# Nanobody substitutions against uroporphyrin-III C-methyltransferase

The target is uroporphyrin-III C-methyltransferase: MIYIKRIYDKYTPEEGFRVLVERLWPRGISKEKAHIDLWMKDIAPSTELRKWFNHEDEKWEEFVKRYTIELSGNEEIGKLKELVKEHTKVTFVYSARNVEHNSAVALKNIVESIDSHIS

Starting nanobody, numbered sequentially along its chain: QWQLVESGGGLVQAGGSLRLSCTASGFTISDYLTAWYRQTAGNEREWVAFIVNKGTTIYAKSVKGRFTISRDNAKNTVYLQMNSLKPEDTAVYYCATAEGLTVSLEDYHWGQGTPVTVSS

Predicted complex (target, then binder):
């Protein structure tokens, strides 16, 4: 089961294995307080894609399309798929304010759409 | 200065087993993520397994069920137990440690490698 949680929200132990899926470490929170088990910075959207998107909701569908293309050539996706397969609960942790249209939401949808492909 | 020294490689017949060791000096290995990679001639390094500082282990699909990564904190050493070896497992095996919790290759400190040859 893949969950999504903002890094600035209160941590709870029920979140299982917590993976930070941001390219840069979020401002204003120490590694000790973040409770991150793994930081997969290379799974995050490219700097160019993130800057182009700039959290603009009208770009969301195109962002997901471009991010899916980026991930098709990204070797880190294999590590993430094995992580998700081996754990009952994995939480993708993000920093953006938009809870509906952020890279972690896109990543969850992409991973779940190809998850059955791995067996 | 951070150093990683791999050992335990060698020649083994298909179906056999080897145990690789990665001993750290200059730092406490359990504070960091440690990974095993392998490389054949003319190819990029291929991820095999990692163990995060809290002890969670993750394996590449090609080795799952055959290889086990483990850590002995008292010896400052990470192991790779390789069972049911195949000729395709022939490679130079590298131990790597990242100062953060990251799996990014640019952030790794690498050992010198230990060669493994699996004959048919």

All structures and binding effects here are computed; no binder was made or tested.

## Candidate 1

Q: The binder's CDR2 residue F50 rests against target L38. What does F50->E do?

A: It ranks worse, so the starting design remains the current lead. No reliable binding pose emerges, probably because a charged group suits this hydrophobic spot poorly.

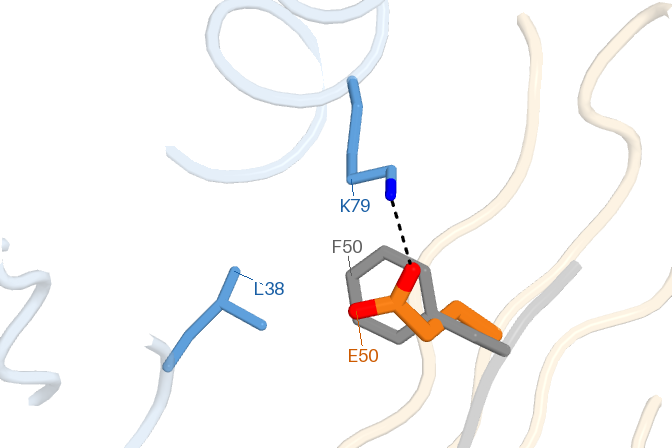
F50->E near target L38 and K79, with the old side chain gray, the new one orange and target residues blue. Each close-up shows one of several predicted models, with close polar atoms joined by dashes; the discussion ignores those that don't recur across predictions.

## Candidate 2

Q: Y59 in CDR2 only grazes target E82. How does Y59->R fare?

A: It is predicted to boost binding and becomes the current lead. Arginine merely brushes target E82 and E86, so the contacts do not clearly explain the gain.

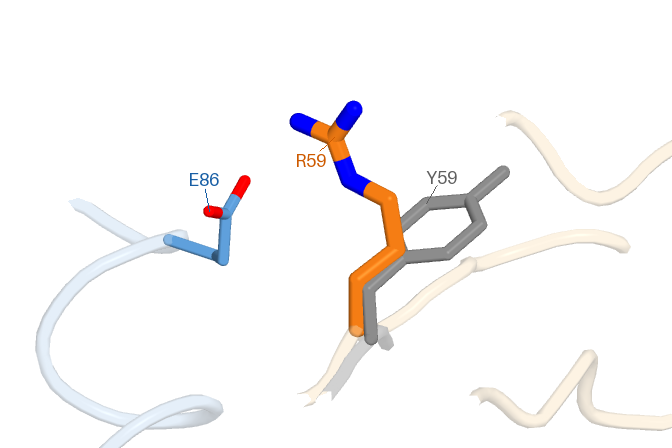
Y59->R beside target E86.

## Candidate 3

Q: In CDR3, T102 lightly touches target W39 and K41, and Y108 grazes target K79. What follows from T102->D with Y108->W?

A: Predicted affinity is far lower, and both are dropped. The binder cannot be placed with confidence, and neither substitution can be blamed alone.

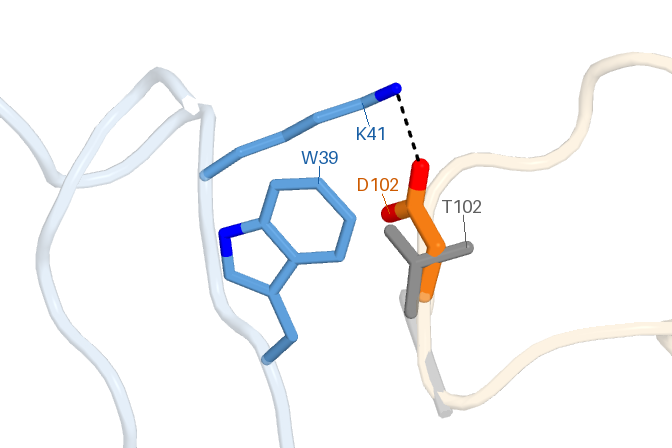
T102->D with target W39 and K41.

## Candidate 4

Q: In CDR2, T56 lies against target F17, while R59 skims target E82 and E86. What about T56->V with R59->H?

A: The pair ranks far worse, and the current lead stands. With no dependable pose and two simultaneous changes, the cause is unclear.

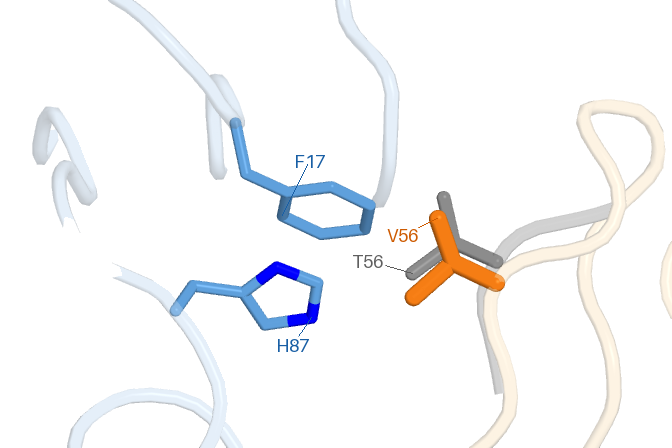
T56->V with target F17 and H87.

## Candidate 5

Q: In the current lead, F50 contacts target L38 and K79. How does F50->N compare?

A: It is predicted to diminish binding greatly and is discarded. The pose is uncertain. Since asparagine is neutral, the problem it shares with glutamate is probably loss of the large nonpolar ring.

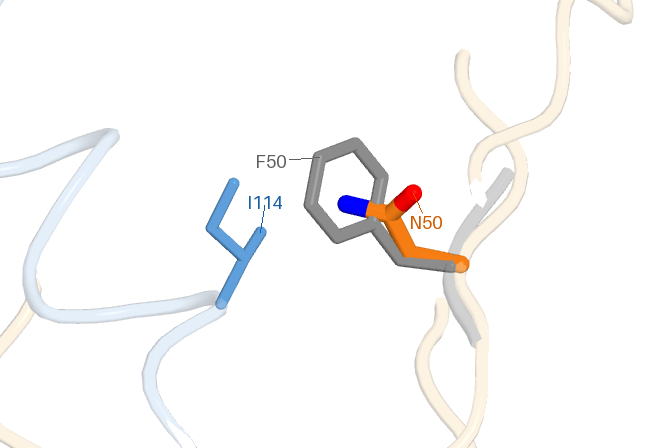
F50->N with target I114, the old binder overlaid on the new pose.

## Candidate 6

Q: V52 in CDR2 grazes target F17, D37 and L38, while L105 in CDR3 has no lasting target contact. What do V52->T and L105->R do together?

A: Predicted affinity is higher, and both enter the current lead. T52 stays peripheral, R105 forms a salt bridge with target E75, and binder I58 gains contact with target E86. The charge pair is a plausible contributor, though the two substitutions are not separated.

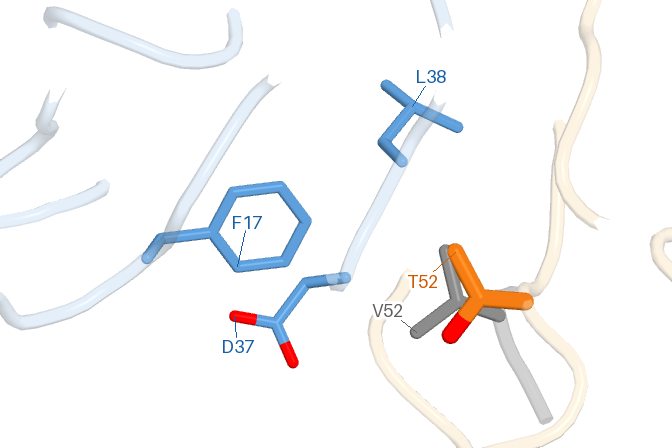
V52->T with target F17, D37 and L38.

## Candidate 7

Q: V103 in CDR3 sits against target L38, M40 and K79, with backbone hydrogen bonds to W39 and K79. What is the effect of V103->T?

A: It ranks better and is carried forward. Threonine keeps the L38 contact and both backbone bonds while adding a hydrogen bond to target E76. Neighboring binder T102 now engages target W39. The hydroxyl probably supplies a polar partner while preserving valine's shape.

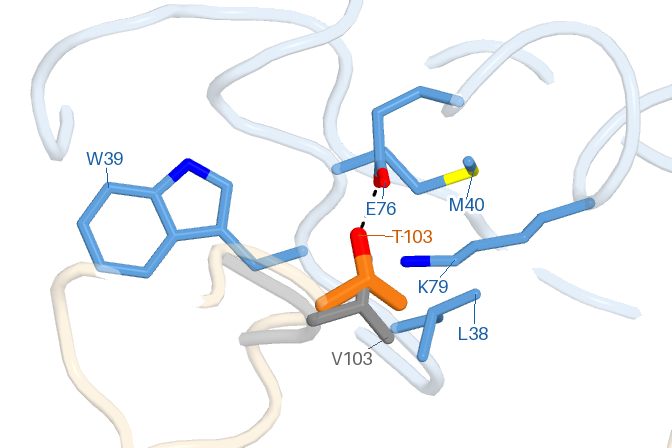
V103->T among target L38, W39, M40, E76 and K79.

## Candidate 8

Q: In CDR3, L101 bonds backbone to backbone with target W39, and R105 pairs with target E75. How does L101->G with R105->T fare?

A: The pair is predicted to diminish binding and is set aside. Both interactions disappear, and binder E44 lies near the like-charged target E75. Either loss could be responsible.

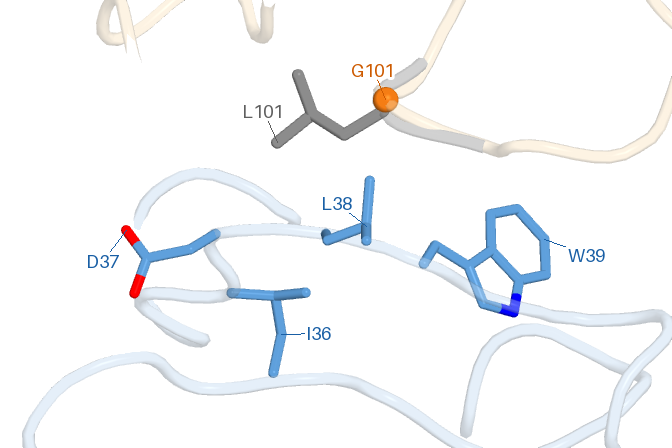
L101->G with target I36, D37, L38 and W39.

## Candidate 9

Q: S104 in CDR3 leans on target K41 and hydrogen-bonds to target D42. What does S104->D do?

A: It ranks far worse, so serine stays. Aspartate contacts both residues but replaces the hydrogen bond with a negative charge next to D42. Repulsion likely outweighs any attraction to K41.

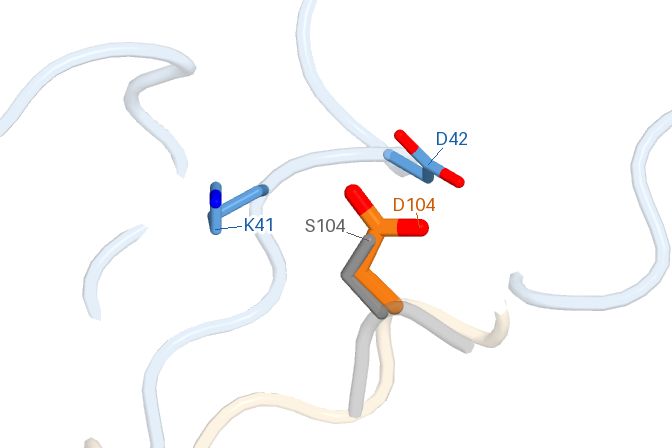
S104->D with target K41 and D42.

## Candidate 10

Q: Binder F50 contacts target L38 and K79, while binder T102 rests on target W39 and bonds to its backbone. What happens with F50->I and T102->Y?

A: Predicted affinity is much lower, and neither is kept. I50 loses L38, and Y102 lies against target W39 and K41 without the hydrogen bond. Binder I58 and K64 also lose their hold on target E86. Either substitution might unsettle the interface.

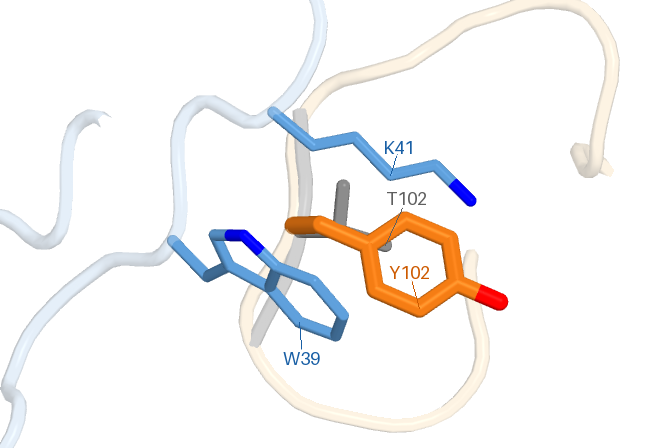
T102->Y with target W39 and K41.

## Candidate 11

Q: Binder L101 holds target W39 through a backbone hydrogen bond. How does L101->V compare?

A: The ranking is about the same, and the current lead keeps leucine. Valine makes the same bond, which suggests that leucine's side chain adds little.

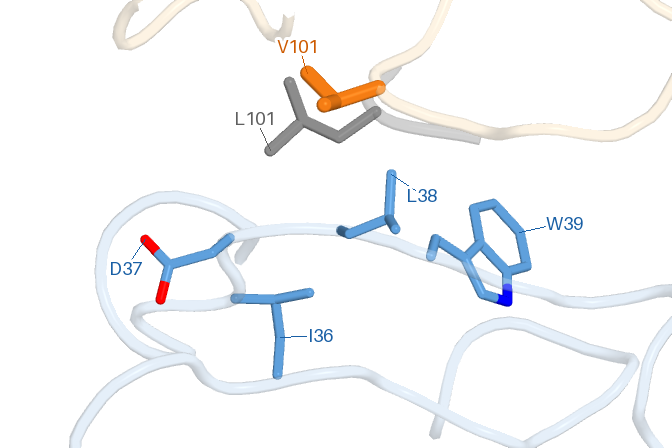
L101->V with target I36, D37, L38 and W39.

## Candidate 12

Q: Starting from that same backbone bond to target W39, what does L101->G do alone?

A: Predicted affinity is essentially unchanged, and leucine stays. Glycine only brushes target L38 and W39, so even the bond seems dispensable. This points to R105->T as the likely cause of the decline in candidate 8.

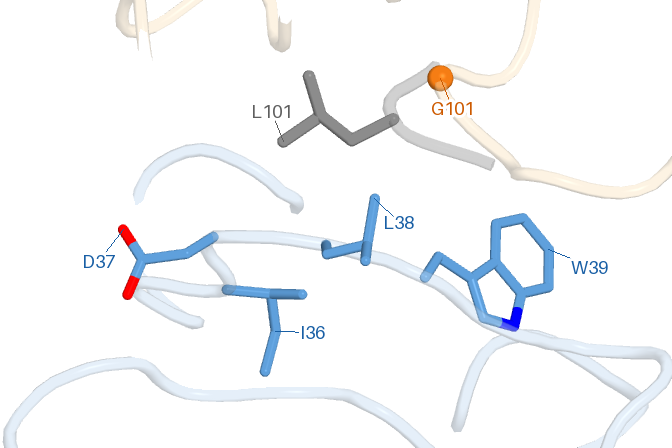
L101->G beside target I36, D37, L38 and W39.

## Candidate 13

Q: Binder L101 bonds to target W39, and binder S104 engages target K41 and D42. What comes of L101->F with S104->N?

A: The candidate ranks worse and is dropped. Phenylalanine reaches target W25, K31, I36 and L38, but asparagine loses the D42 hydrogen bond, and binder T103 loses its bond to target K79. The lost polar contacts may outweigh the added packing, though neither substitution is isolated.

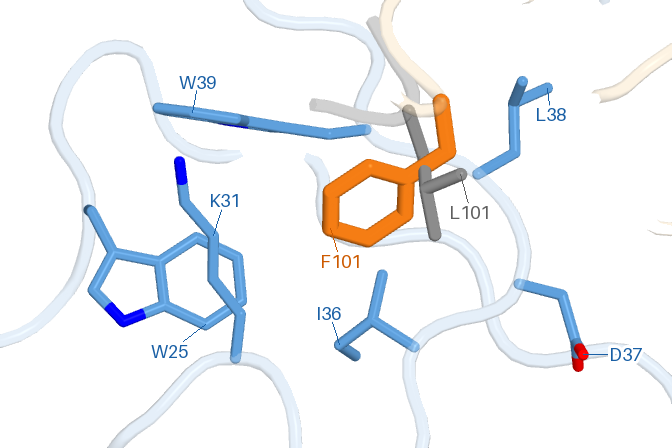
L101->F with target W25, K31, I36, D37, L38 and W39.

## Candidate 14

Q: Binder T103 touches target L38 and hydrogen-bonds to target W39, E76 and K79. How does T103->I fare?

A: It is predicted to diminish binding sharply, so threonine remains. Isoleucine presses on target L38, M40 and K79 but loses the bonds to E76 and K79, while binder F50 loses L38. The site appears to prefer a compact side chain with a hydroxyl.

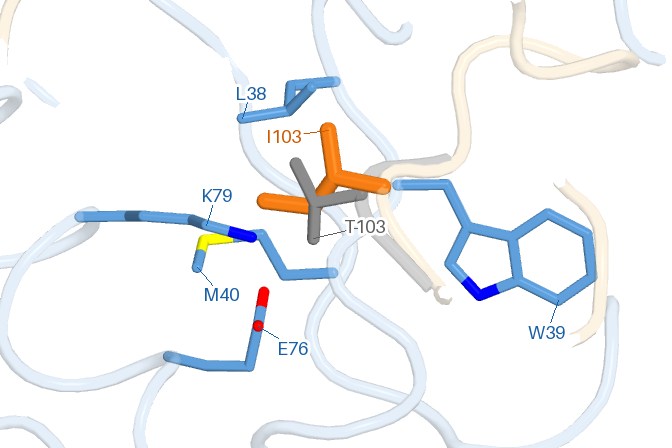
T103->I among target L38, W39, M40, E76 and K79.

## Candidate 15

Q: I58 in CDR2 lies along target helix residues E82, L83 and E86. What does I58->L do?

A: It ranks level with the current lead and is not adopted. Leucine keeps those contacts and adds target K79, while binder T103 loses its bond to K79. Either aliphatic shape seems to fit.

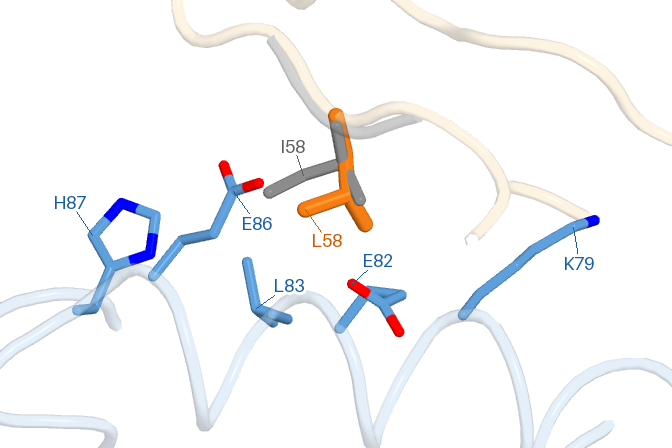
I58->L with target K79, E82, L83, E86 and H87.

## Candidate 16

Q: Binder R105 forms a salt bridge with target E75. What follows from R105->W?

A: Predicted affinity is far lower, and arginine is retained. Tryptophan only grazes target D42, and binder E44 sits near target E75. As with threonine here, losing the positive charge probably leaves those two acids unbalanced.

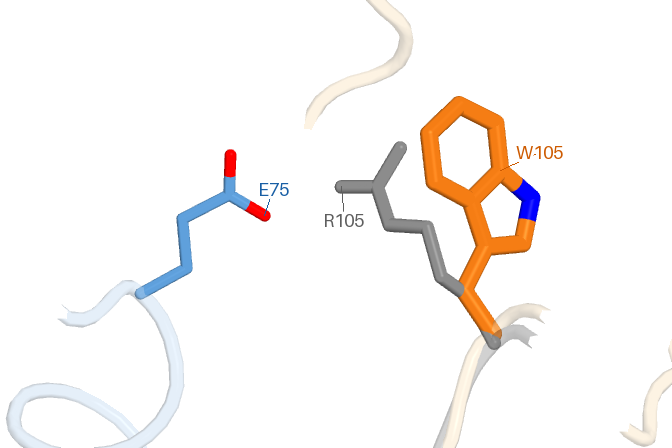
R105->W with target E75.

## Candidate 17

Q: Binder R59 has only a glancing contact with target E82. How does R59->N compare?

A: Predicted binding holds steady, and the current lead is unchanged. Asparagine makes a similarly faint contact, so positive charge appears unnecessary here.

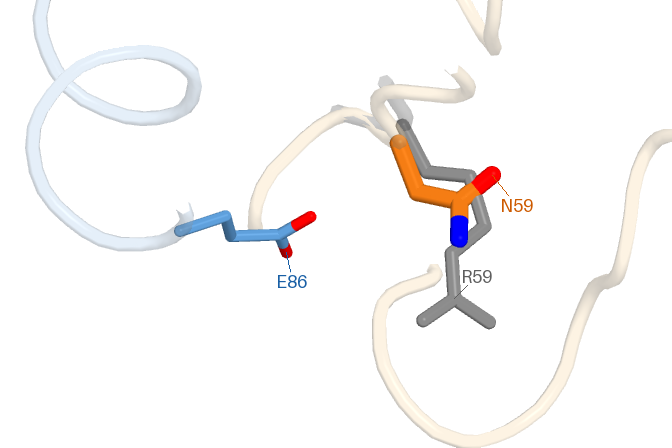
R59->N with target E86.

## Candidate 18

Q: Binder S104 rests against target K41 and hydrogen-bonds to target D42. What about S104->R?

A: It ranks worse and is not kept. Arginine forms a salt bridge with D42 but approaches the positive K41, and binder T102 loses its grip on target W39. With opposite charges side by side, this site probably suits a small neutral residue.

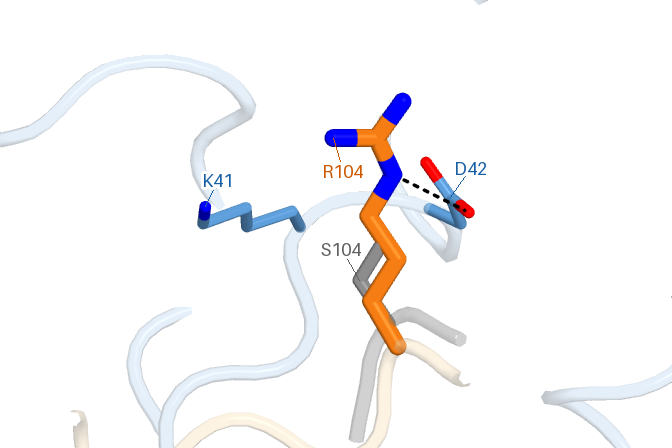
S104->R with target K41 and D42.

## Candidate 19

Q: Binder T56 sits against target F17, and binder R59 skims target E82. What do T56->S and R59->K do together?

A: Predicted affinity is about the same, and neither is adopted. Serine only brushes F17, and lysine stays marginal. Binder W47 gains contact with target E82 as binder I58 loses target E86, so small changes may cancel.

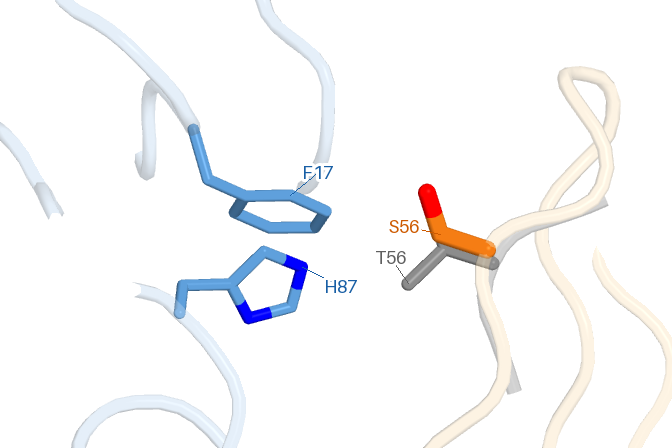
T56->S with target F17 and H87.

## The final design

Candidate 7 is the best overall. It carries V52->T, Y59->R, V103->T and L105->R, ranks far better than the start, and has a confidently predicted interface.

Final sequence: QWQLVESGGGLVQAGGSLRLSCTASGFTISDYLTAWYRQTAGNEREWVAFITNKGTTIRAKSVKGRFTISRDNAKNTVYLQMNSLKPEDTAVYYCATAEGLTTSREDYHWGQGTPVTVSS

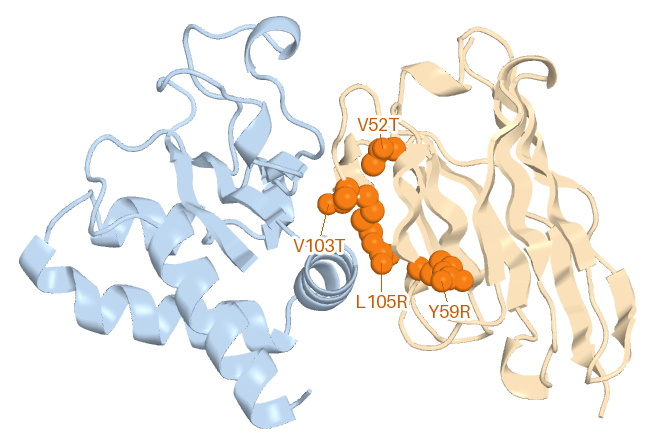
The final complex, with the target pale blue, the binder pale orange and side chains that differ from the start as orange spheres.

## What this target wants

The predictions favor a CDR3 that follows the target's loop from L38 to D42 with well-matched polar groups. Binder T102 and T103 hydrogen-bond to the backbone of target W39, and T103 also reaches target E76. Small, neutral S104 suits target K41 and D42. Salt bridges join binder R105 to target E75 and binder D107 to target K41.

In CDR2, they favor phenylalanine at 50 against target L38 and K79, and an aliphatic residue at 58 along the target's helix. Other modelled contacts were never varied: binder Y37 and W47 with target K79, binder K54 with target D37, and binder K64 with target E82 and E86.

Binder position 101 tolerates smaller residues, and 59 accepts several polar ones. The predictions disfavor polar replacements at 50, a bulkier hydrophobic residue at 103, either charge at 104, and loss of the positive charge at 105.